# Mutating an antibody Fv against ribosomal protein bS6

The starting design was an antibody Fv that sat along a helix of small ribosomal subunit protein bS6 from Sediminispirochaeta, reaching onto a neighbouring strand. All structures and outcomes here were predicted by a model, not measured in experiments.

Target: MRTYELTTIFKMSDEEFSKGKEFVSAELEKAGATIKSQEDKGIREFAYPIKKEKRGRYLYLETELNPAKVIDLERAFLLSDSVLKFLFVKKES

Starting design: VH: QVQLQQPGAELVKPGASVKLSCKASGYDFDYLYMHWVKQRPGRGLEWIGRIWPRDGWTKYNEKFKSKATLTVDKPSSTAYMQLSSLTSEDSAVYYCARVKSLLIYRIDYWGQGTTVTVSS VL: QAVVTQESALTTSPGETVTLTCRSSTGAVTEGYYANWVQEKPDHLFTGLIGGTSNRVPGVPARFSGSLIGNKAALTITGAQTEDEAIYFCALRHGGLTVFGGGTKLTVL

Backbone model:
């Protein structure tokens, strides 16, 4: 188990943001992850459109998970219509 | 409005199986866990398990792993629980309940329950 | 196996503040137990009140609040009403499993 910082970006509407959070939460739980904290970073404009969106809502997560599961999570997020963009960063400590 | 609709009663024979339904409306069924709970008089509430409707991923209380099978039908927004090899111990009220999961495990909406009676 | 313990019965009066508690056999109840409070009224009518310790379900009256007090989860009803007479269950999440308490019968005289 290692700690990761996970930034996720969703569509801005309350409905789409909620659906995206539930999707990410369920995929993390399926991977055996523990969500340590979350922070709604708010809406930000993109330099270029992402999946035809000019803005997105950012959610920052700290999560503990098995590093072997990260690639499976990345594949699930890439295939999702609920997640515009994501980034896993391993937290060194 | 969020609603979870369950049939009121099922009368079944010992050794048979029964499939209980829970029809959801008023929200996006695929994106929220559905939980199942057993209530017997004087025994309180027992958590049976839950299913994530988007892909059918389940988790069970160890006590119910050989008794209960959880499934969904996404097009009809309906969750199912099949109870097998029924005995008098299975006579109870069974509820479905919706749960919000990201850092808030909140059991927010309940069905009215199905009373299962296993005749002796 | 975790055992979740609640008061079996409490009595209060309209307008009074009452607090129900929820203890785990595994140790102090923390935010990571995601304490839930659920109300049961006659004819098996279950209503979610609170989850994640203090997160109120939309539409639940503000007189219901959730917190951690000492080593326990707590449900506080500030200004109890006669309609609050019910059985209140807590639920704690352990290792992806949910464990219910035995329930507290609240009488409002």
């Amino acid at each position: 188990m290692r700690t990761y910082e996970l930034t996720t970006i969703f569509k801005m509407s309350d409905e789409e943001f909620s659906k995206g959070k539930e999707f990410v939460s369920a995929e993390l739980e399926k991977a055996g992850a523990t969500i340590k904290s979350q922070e709604d970073k708010g809406i930000r404009e993109f330099a270029y459109p992402i999946k035809k969106e000019k803005r997105g809502r950012y959610l920052y997560l700290e999560t503990e998970l098995n590093p072997a599961k990260v690639i499976d999570l990345e594949r699930a997020f890439l295939l999702s219509d609920s997640v515009l963009k994501f980034l896993f960063v391993k937290k060194e400590s | 409005q969020v609603q979870l609709q369950q049939p009121g009663a099922e009368l079944v024979k010992p050794g048979a199986s029964v499939k209980l339904s829970c029809k959801a409306s008023g929200y996006d069924f695929d994106y929220l866990y559905m939980h199942w709970v057993k209530q017997r008089p004087g025994r309180g509430l027992e958590w049976i398990g839950r299913i994530w409707p988007r892909d059918g991923w389940t988790k069970y209380n160890e006590k119910f792993k050989s008794k209960a099978t959880l499934t969904v039908d996404k097009p009809s927004s309906t969750a199912y629980m099949q109870l097998s090899s029924l005995t008098s111990e299975d006579s109870a009220v069974y509820y479905c309940a919706r749960v919000k999961s990201l850092l808030i495990y909140r059991i927010d909406y309940w069905g009215q329950g199905t009373t299962v009676t296993v005749s002796s | 196996q975790a055992v979740v313990t609640q008061e079996s019965a409490l009595t209060t009066s309209p307008g009074e503040t009452v607090t129900l508690t929820c203890r785990s056999s595994t140790g102090a109840v923390t935010e990571g137990y995601y304490a839930n409070w659920v109300q049961e009224k006659p004819d098996h009518l279950f209503t979610g009140l609170i989850g994640g310790t203090s997160n109120r379900v939309p539409g639940v009256p503000a007189r219901f609040s959730g917190s951690l007090i000492g080593n326990k989860a707590a449900l506080t009803i500030t200004g109890a009403q006669t309609e609050d007479e019910a059985i209140y269950f807590c639920a704690l999440r352990h290792g992806g499993l949910t464990v219910f308490g035995g329930g507290t019968k609240l009488t409002v005289l």

Numbering is sequential within each chain, and residues without a VH or VL label belong to the target.

VH made most of the contacts. VH Tyr31 lay against Lys19, VH Trp52 covered Phe23 and Ala26, and VH Leu103 reached the strand at Ile35 and Gln38. Salt bridges joined VH Asp28 to Lys19, VH Asp55 to Lys30, and both VH Arg50 and VL Arg93 to Glu29.

## 1. VH leucine 32 to arginine and serine 101 to glycine

This candidate's predicted grip on the target was tighter than the starting design's. In CDR-H1, VH Arg32 kept leucine's contact with Glu22 and added a hydrogen bond to Ser18. In CDR-H3, VH Gly101 gave up serine's side-chain hydrogen bonds to Glu22 and Ser25 but kept the backbone bond to Glu22. Nearby, VH Leu103 gained a backbone hydrogen bond to Gln38.

Arginine plausibly suited the acidic Glu22, and glycine may have let the loop settle, but neither was tested alone. Both were carried forward as the running best.

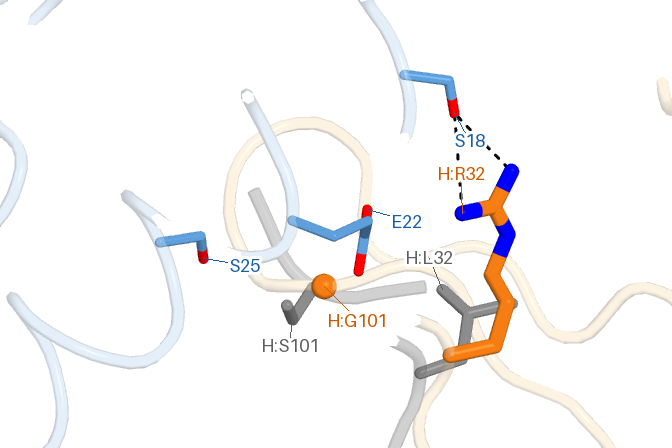
VH serine 101 to glycine and leucine 32 to arginine, with old side chains gray, new ones orange, and target Ser18, Glu22 and Ser25 blue. These views use one predicted model apiece and draw its polar contacts as dashes; the text counts only contacts that most of the models share.

## 2. VH aspartate 55 to tyrosine

With this mutation applied, contact with the target was expected to weaken sharply. VH Asp55, in CDR-H2, had paired with Lys30 despite sitting near the like-charged Glu27. The candidate could not be placed reliably on the target, so lost charge pairing and added bulk are only possible explanations.

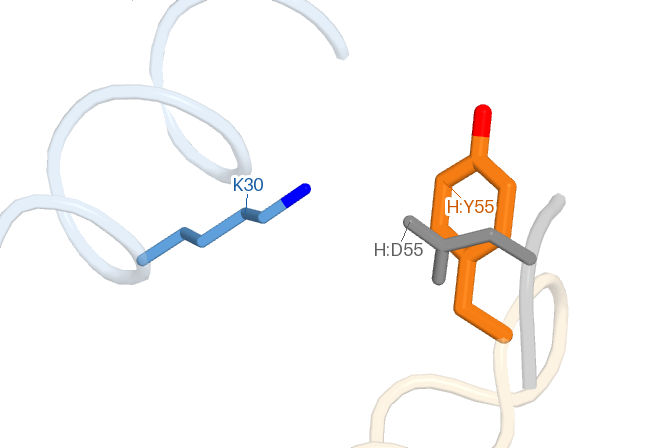
VH aspartate 55 to tyrosine, with target Lys30.

## 3. VH arginine 32 to lysine

Placed in the running best, lysine left predicted binding about where it was. It still lay against Glu22 but lacked the hydrogen bond to Ser18, suggesting that this bond mattered little while a long, positive side chain remained. Arginine was kept.

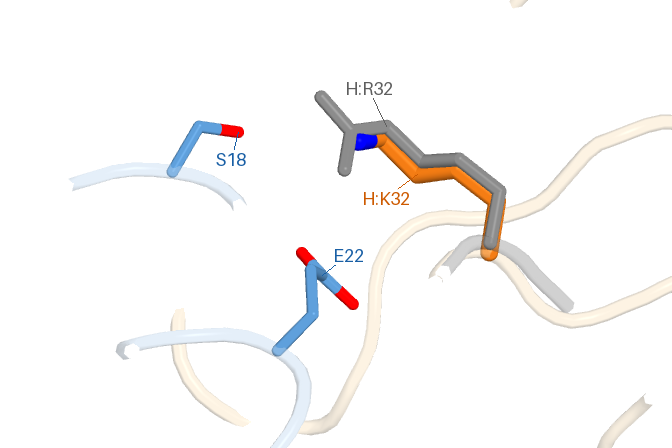
VH arginine 32 to lysine, with target Ser18 and Glu22.

## 4. VH tyrosine 31 to aspartate

In this candidate, the binder's modelled hold was far weaker. The tyrosine ring had rested against Lys19 and Phe23, a surface that a short, charged aspartate would probably cover poorly. No dependable bound structure emerged to check that reading.

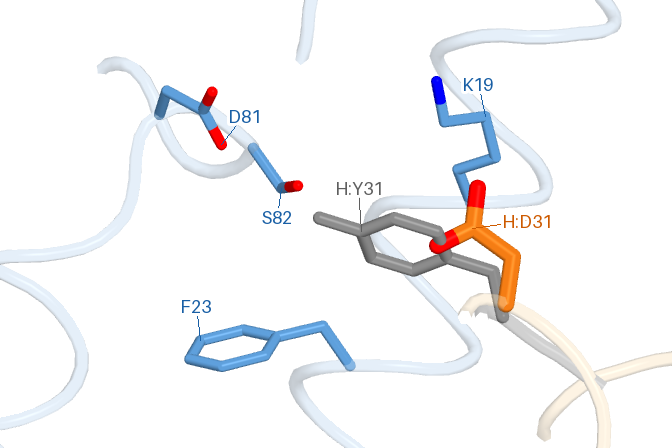
VH tyrosine 31 to aspartate, laid onto the earlier design's pose, with target Lys19, Phe23, Asp81 and Ser82.

## 5. VH tyrosine 33 to phenylalanine, arginine 54 to lysine and leucine 103 to phenylalanine

Engineered into the running best, these mutations tightened predicted binding. VH Phe103 kept leucine's contacts and also reached Leu59 and Leu61 on the target's sheet. VH Phe33 traded a hydrogen bond to Glu29 for packing against Ala26 and Glu29, while VH Lys54 lost arginine's contact with Phe23.

A larger ring filling a hydrophobic patch between helix and sheet is an appealing explanation, although its share was not isolated. All three mutations were carried forward.

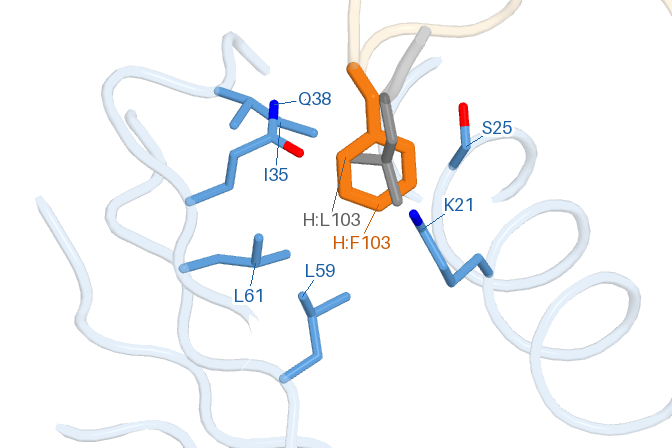
VH leucine 103 to phenylalanine, with target Lys21, Ser25, Ile35, Gln38, Leu59 and Leu61.

## 6. VH phenylalanine 33 to tyrosine, tryptophan 57 to tyrosine and phenylalanine 103 to leucine

The computed grip was looser than the running best's. VH Tyr33 and VH Tyr57 kept their predecessors' partners, whereas VH Leu103 lost Ser25 and Leu59. That fitted a preference for phenylalanine there, without clearing the other two mutations.

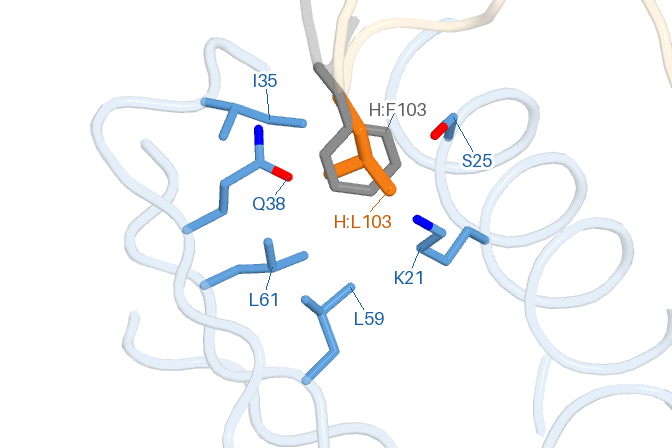
VH phenylalanine 103 to leucine, with target Lys21, Ser25, Ile35, Gln38, Leu59 and Leu61.

## 7. VH lysine 100 to leucine

Once leucine was introduced, contact with the target was predicted to strengthen greatly. The lysine had no consistent target partner in the running best, and leucine only grazed Glu22, so direct contacts did not explain so large a gain.

Elsewhere, VH Tyr31 regained Phe23, and VH Arg32 exchanged a salt bridge to Glu22 for packing there and a hydrogen bond to Ser18. The benefit may therefore have been indirect, through the seating of the loops. Leucine joined the running best.

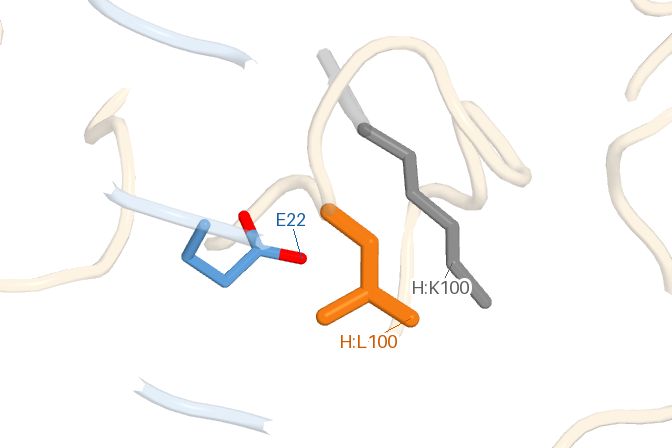
VH lysine 100 to leucine, with target Glu22.

## 8. VH aspartate 28 to asparagine, tyrosine 31 to aspartate and aspartate 55 to leucine

Together, these shifted modelled binding very unfavorably, and the candidate's position on the target was uncertain. Any relief from removing the charge of VH Asp28 near Glu15 was presumably outweighed by losing the VH Tyr31 ring, the VH Asp55 salt bridge, or both.

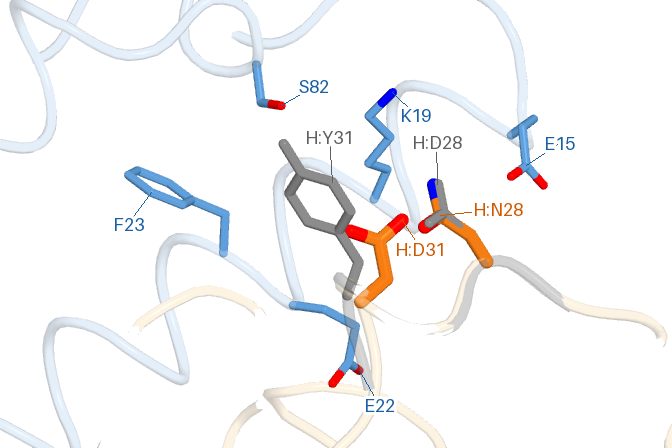
VH tyrosine 31 to aspartate and aspartate 28 to asparagine, laid onto the earlier design's pose, with target Glu15, Lys19, Glu22, Phe23 and Ser82.

## 9. VH leucine 100 to isoleucine

The binder's predicted hold was essentially unchanged. Isoleucine brushed Glu22 just as leucine had, suggesting that either aliphatic shape served. Leucine stayed.

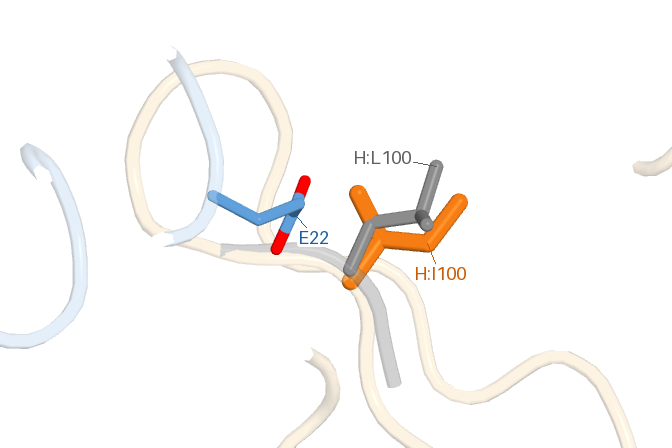
VH leucine 100 to isoleucine, with target Glu22.

## 10. VH phenylalanine 33 to tyrosine, VH leucine 102 to arginine and VL arginine 93 to histidine

Built into the running best, this set greatly loosened computed binding. VL His93 lost the salt bridge to Glu29, and VH Tyr33 only skimmed the helix. VH Arg102 still met Glu29 and Ile35 but lacked the backbone hydrogen bond to Ser25. Its new positive charge apparently could not offset these losses.

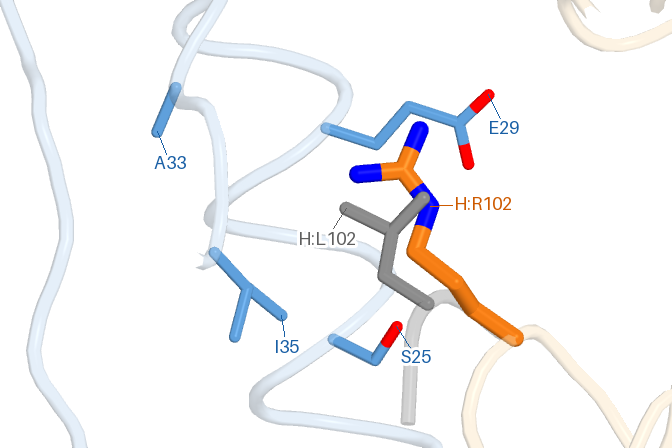
VH leucine 102 to arginine, with target Ser25, Glu29, Ala33 and Ile35.

## 11. VH aspartate 55 to isoleucine

This candidate's expected grip was looser than before. Isoleucine lay against Lys30 but could not pair with its charge. The salt bridge thus seemed worth more than nonpolar contact, even with Glu27 close by.

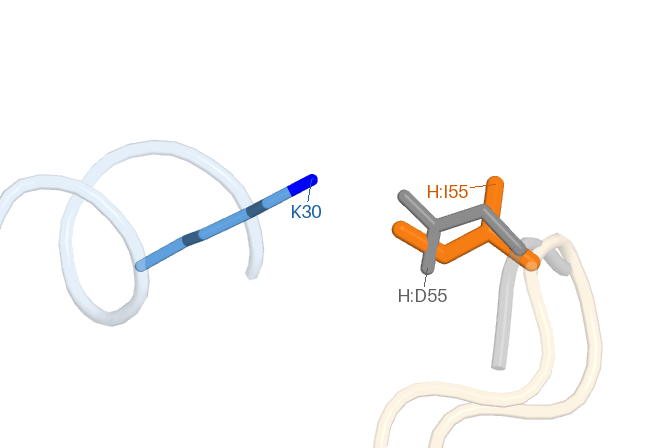
VH aspartate 55 to isoleucine, with target Lys30.

## 12. VH tyrosine 31 to phenylalanine, arginine 32 to histidine and aspartate 55 to asparagine

With these applied, contact with the target was predicted to weaken greatly. VH Phe31 kept Lys19 but lost Phe23, and neither VH His32 nor VH Asn55 held a lasting contact. Each swap looked conservative, but together they also removed links to Ser18, Glu22 and Lys30, leaving no single culprit.

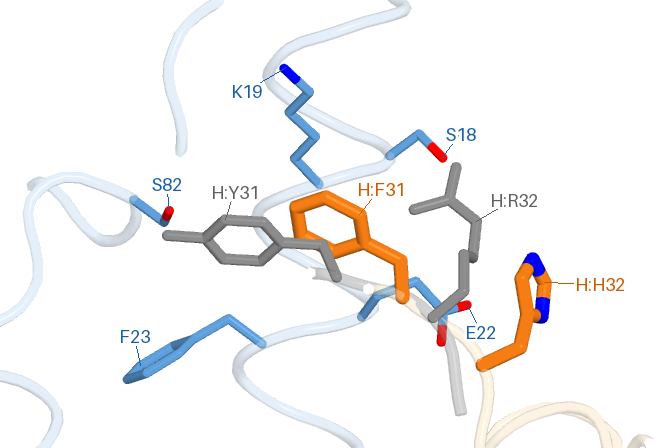
VH tyrosine 31 to phenylalanine and arginine 32 to histidine, with target Ser18, Lys19, Glu22, Phe23 and Ser82.

## 13. VH phenylalanine 103 to isoleucine and VL arginine 93 to glutamine

In the running best, this pair caused a large unfavorable shift in predicted binding. The smaller VH Ile103 no longer reached Lys21, Leu59 or Leu61, and neutral VL Gln93 let go of Glu29. Either loss could have contributed.

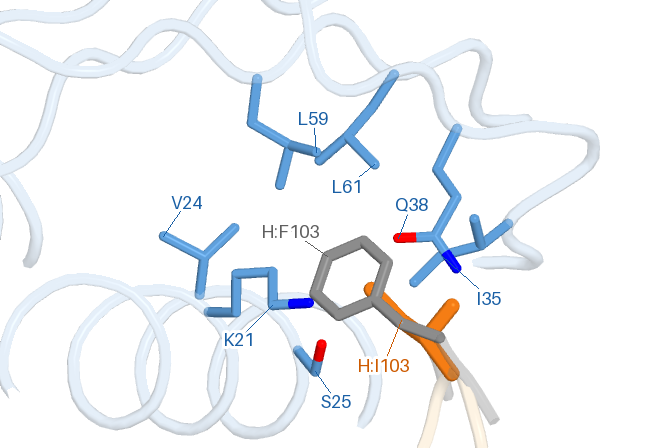
VH phenylalanine 103 to isoleucine, with target Lys21, Val24, Ser25, Ile35, Gln38, Leu59 and Leu61.

## 14. VH leucine 102 to tyrosine and VL arginine 93 to glutamate

Here the modelled hold was much weaker. VL Glu93 carried the same charge as Glu29 and made no stable contact. VH Tyr102 touched Ser25 and Ile35, but the loop's backbone hydrogen bonds to Ser25 and Gln38 disappeared. Both charge reversal and a poorer loop fit were plausible causes.

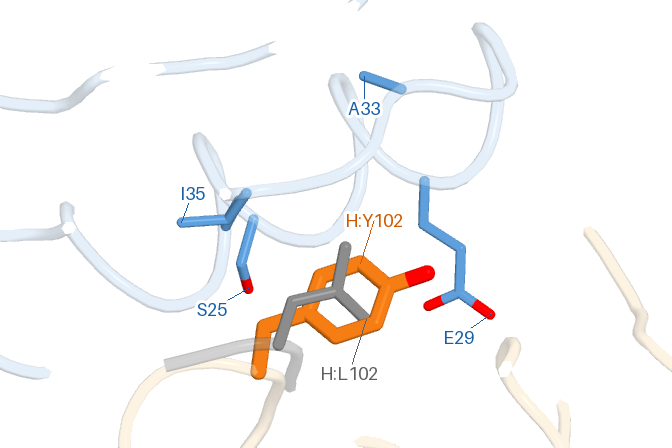
VH leucine 102 to tyrosine, with target Ser25, Glu29, Ala33 and Ile35.

## 15. VH aspartate 55 to glycine, leucine 100 to proline and phenylalanine 103 to tryptophan

Engineered into the running best, these mutations severely loosened predicted binding. VH Trp103 added contact with Val24 and a hydrogen bond to the Lys21 backbone, but lost the backbone bond to Gln38. VH Gly55 gave up Lys30, and VH Pro100 left Glu22 and may have distorted CDR-H3. Broader contact at one position did not rescue the combination.

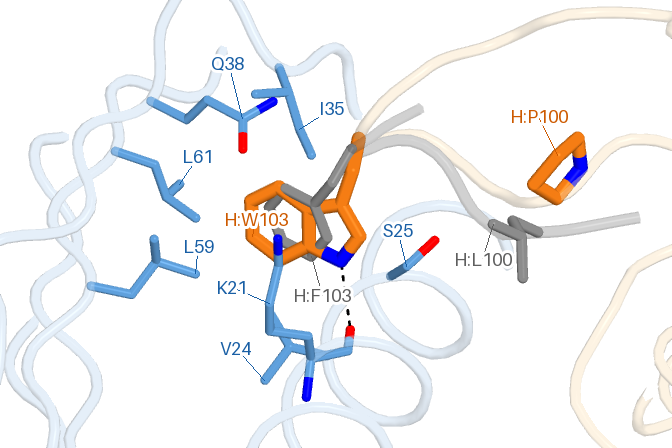
VH phenylalanine 103 to tryptophan and leucine 100 to proline, with target Lys21, Val24, Ser25, Ile35, Gln38, Leu59 and Leu61.

## The overall best and what this target wants

Candidate 7 was the overall best, with a confidently modelled interface and far better predicted binding than the start. Its new residues, all in VH, were Arg32, Phe33, Lys54, Leu100, Gly101 and Phe103.

Final design: VH: QVQLQQPGAELVKPGASVKLSCKASGYDFDYRFMHWVKQRPGRGLEWIGRIWPKDGWTKYNEKFKSKATLTVDKPSSTAYMQLSSLTSEDSAVYYCARVLGLFIYRIDYWGQGTTVTVSS VL: QAVVTQESALTTSPGETVTLTCRSSTGAVTEGYYANWVQEKPDHLFTGLIGGTSNRVPGVPARFSGSLIGNKAALTITGAQTEDEAIYFCALRHGGLTVFGGGTKLTVL

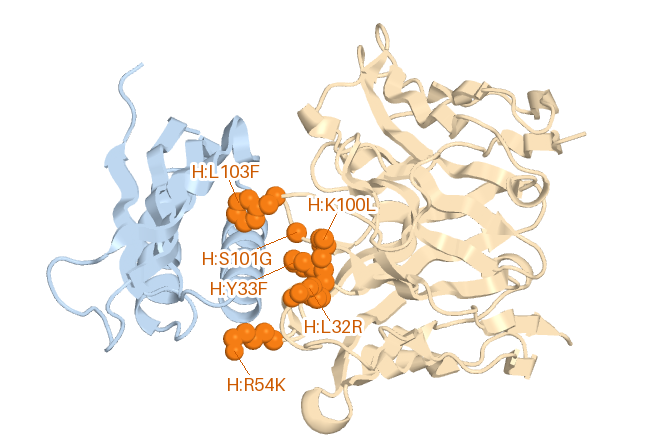
The final complex, with the target pale blue, the binder pale orange and side chains that differ from the start as orange spheres.

The predictions favored aromatic cover along the helix from VH Tyr31, Phe33, Trp52 and Trp57, with VH Phe103 reaching Leu59 and Leu61 on the sheet. They also favored matched charges: arginine or lysine at VH 32 beside Glu22, aspartate at VH 55 for Lys30, and arginines at VH 50 and VL 93 for Glu29. In CDR-H3, they preferred leucine or isoleucine at VH 100, in a loop whose backbone bonded to Glu22, Ser25 and Gln38.

Single mutations argued against aspartate at VH 31, lysine at VH 100, and tyrosine or isoleucine at VH 55. Replacing VL Arg93, VH Leu102 or VH Phe103 also looked best avoided, although those predicted losses came only from combined mutations.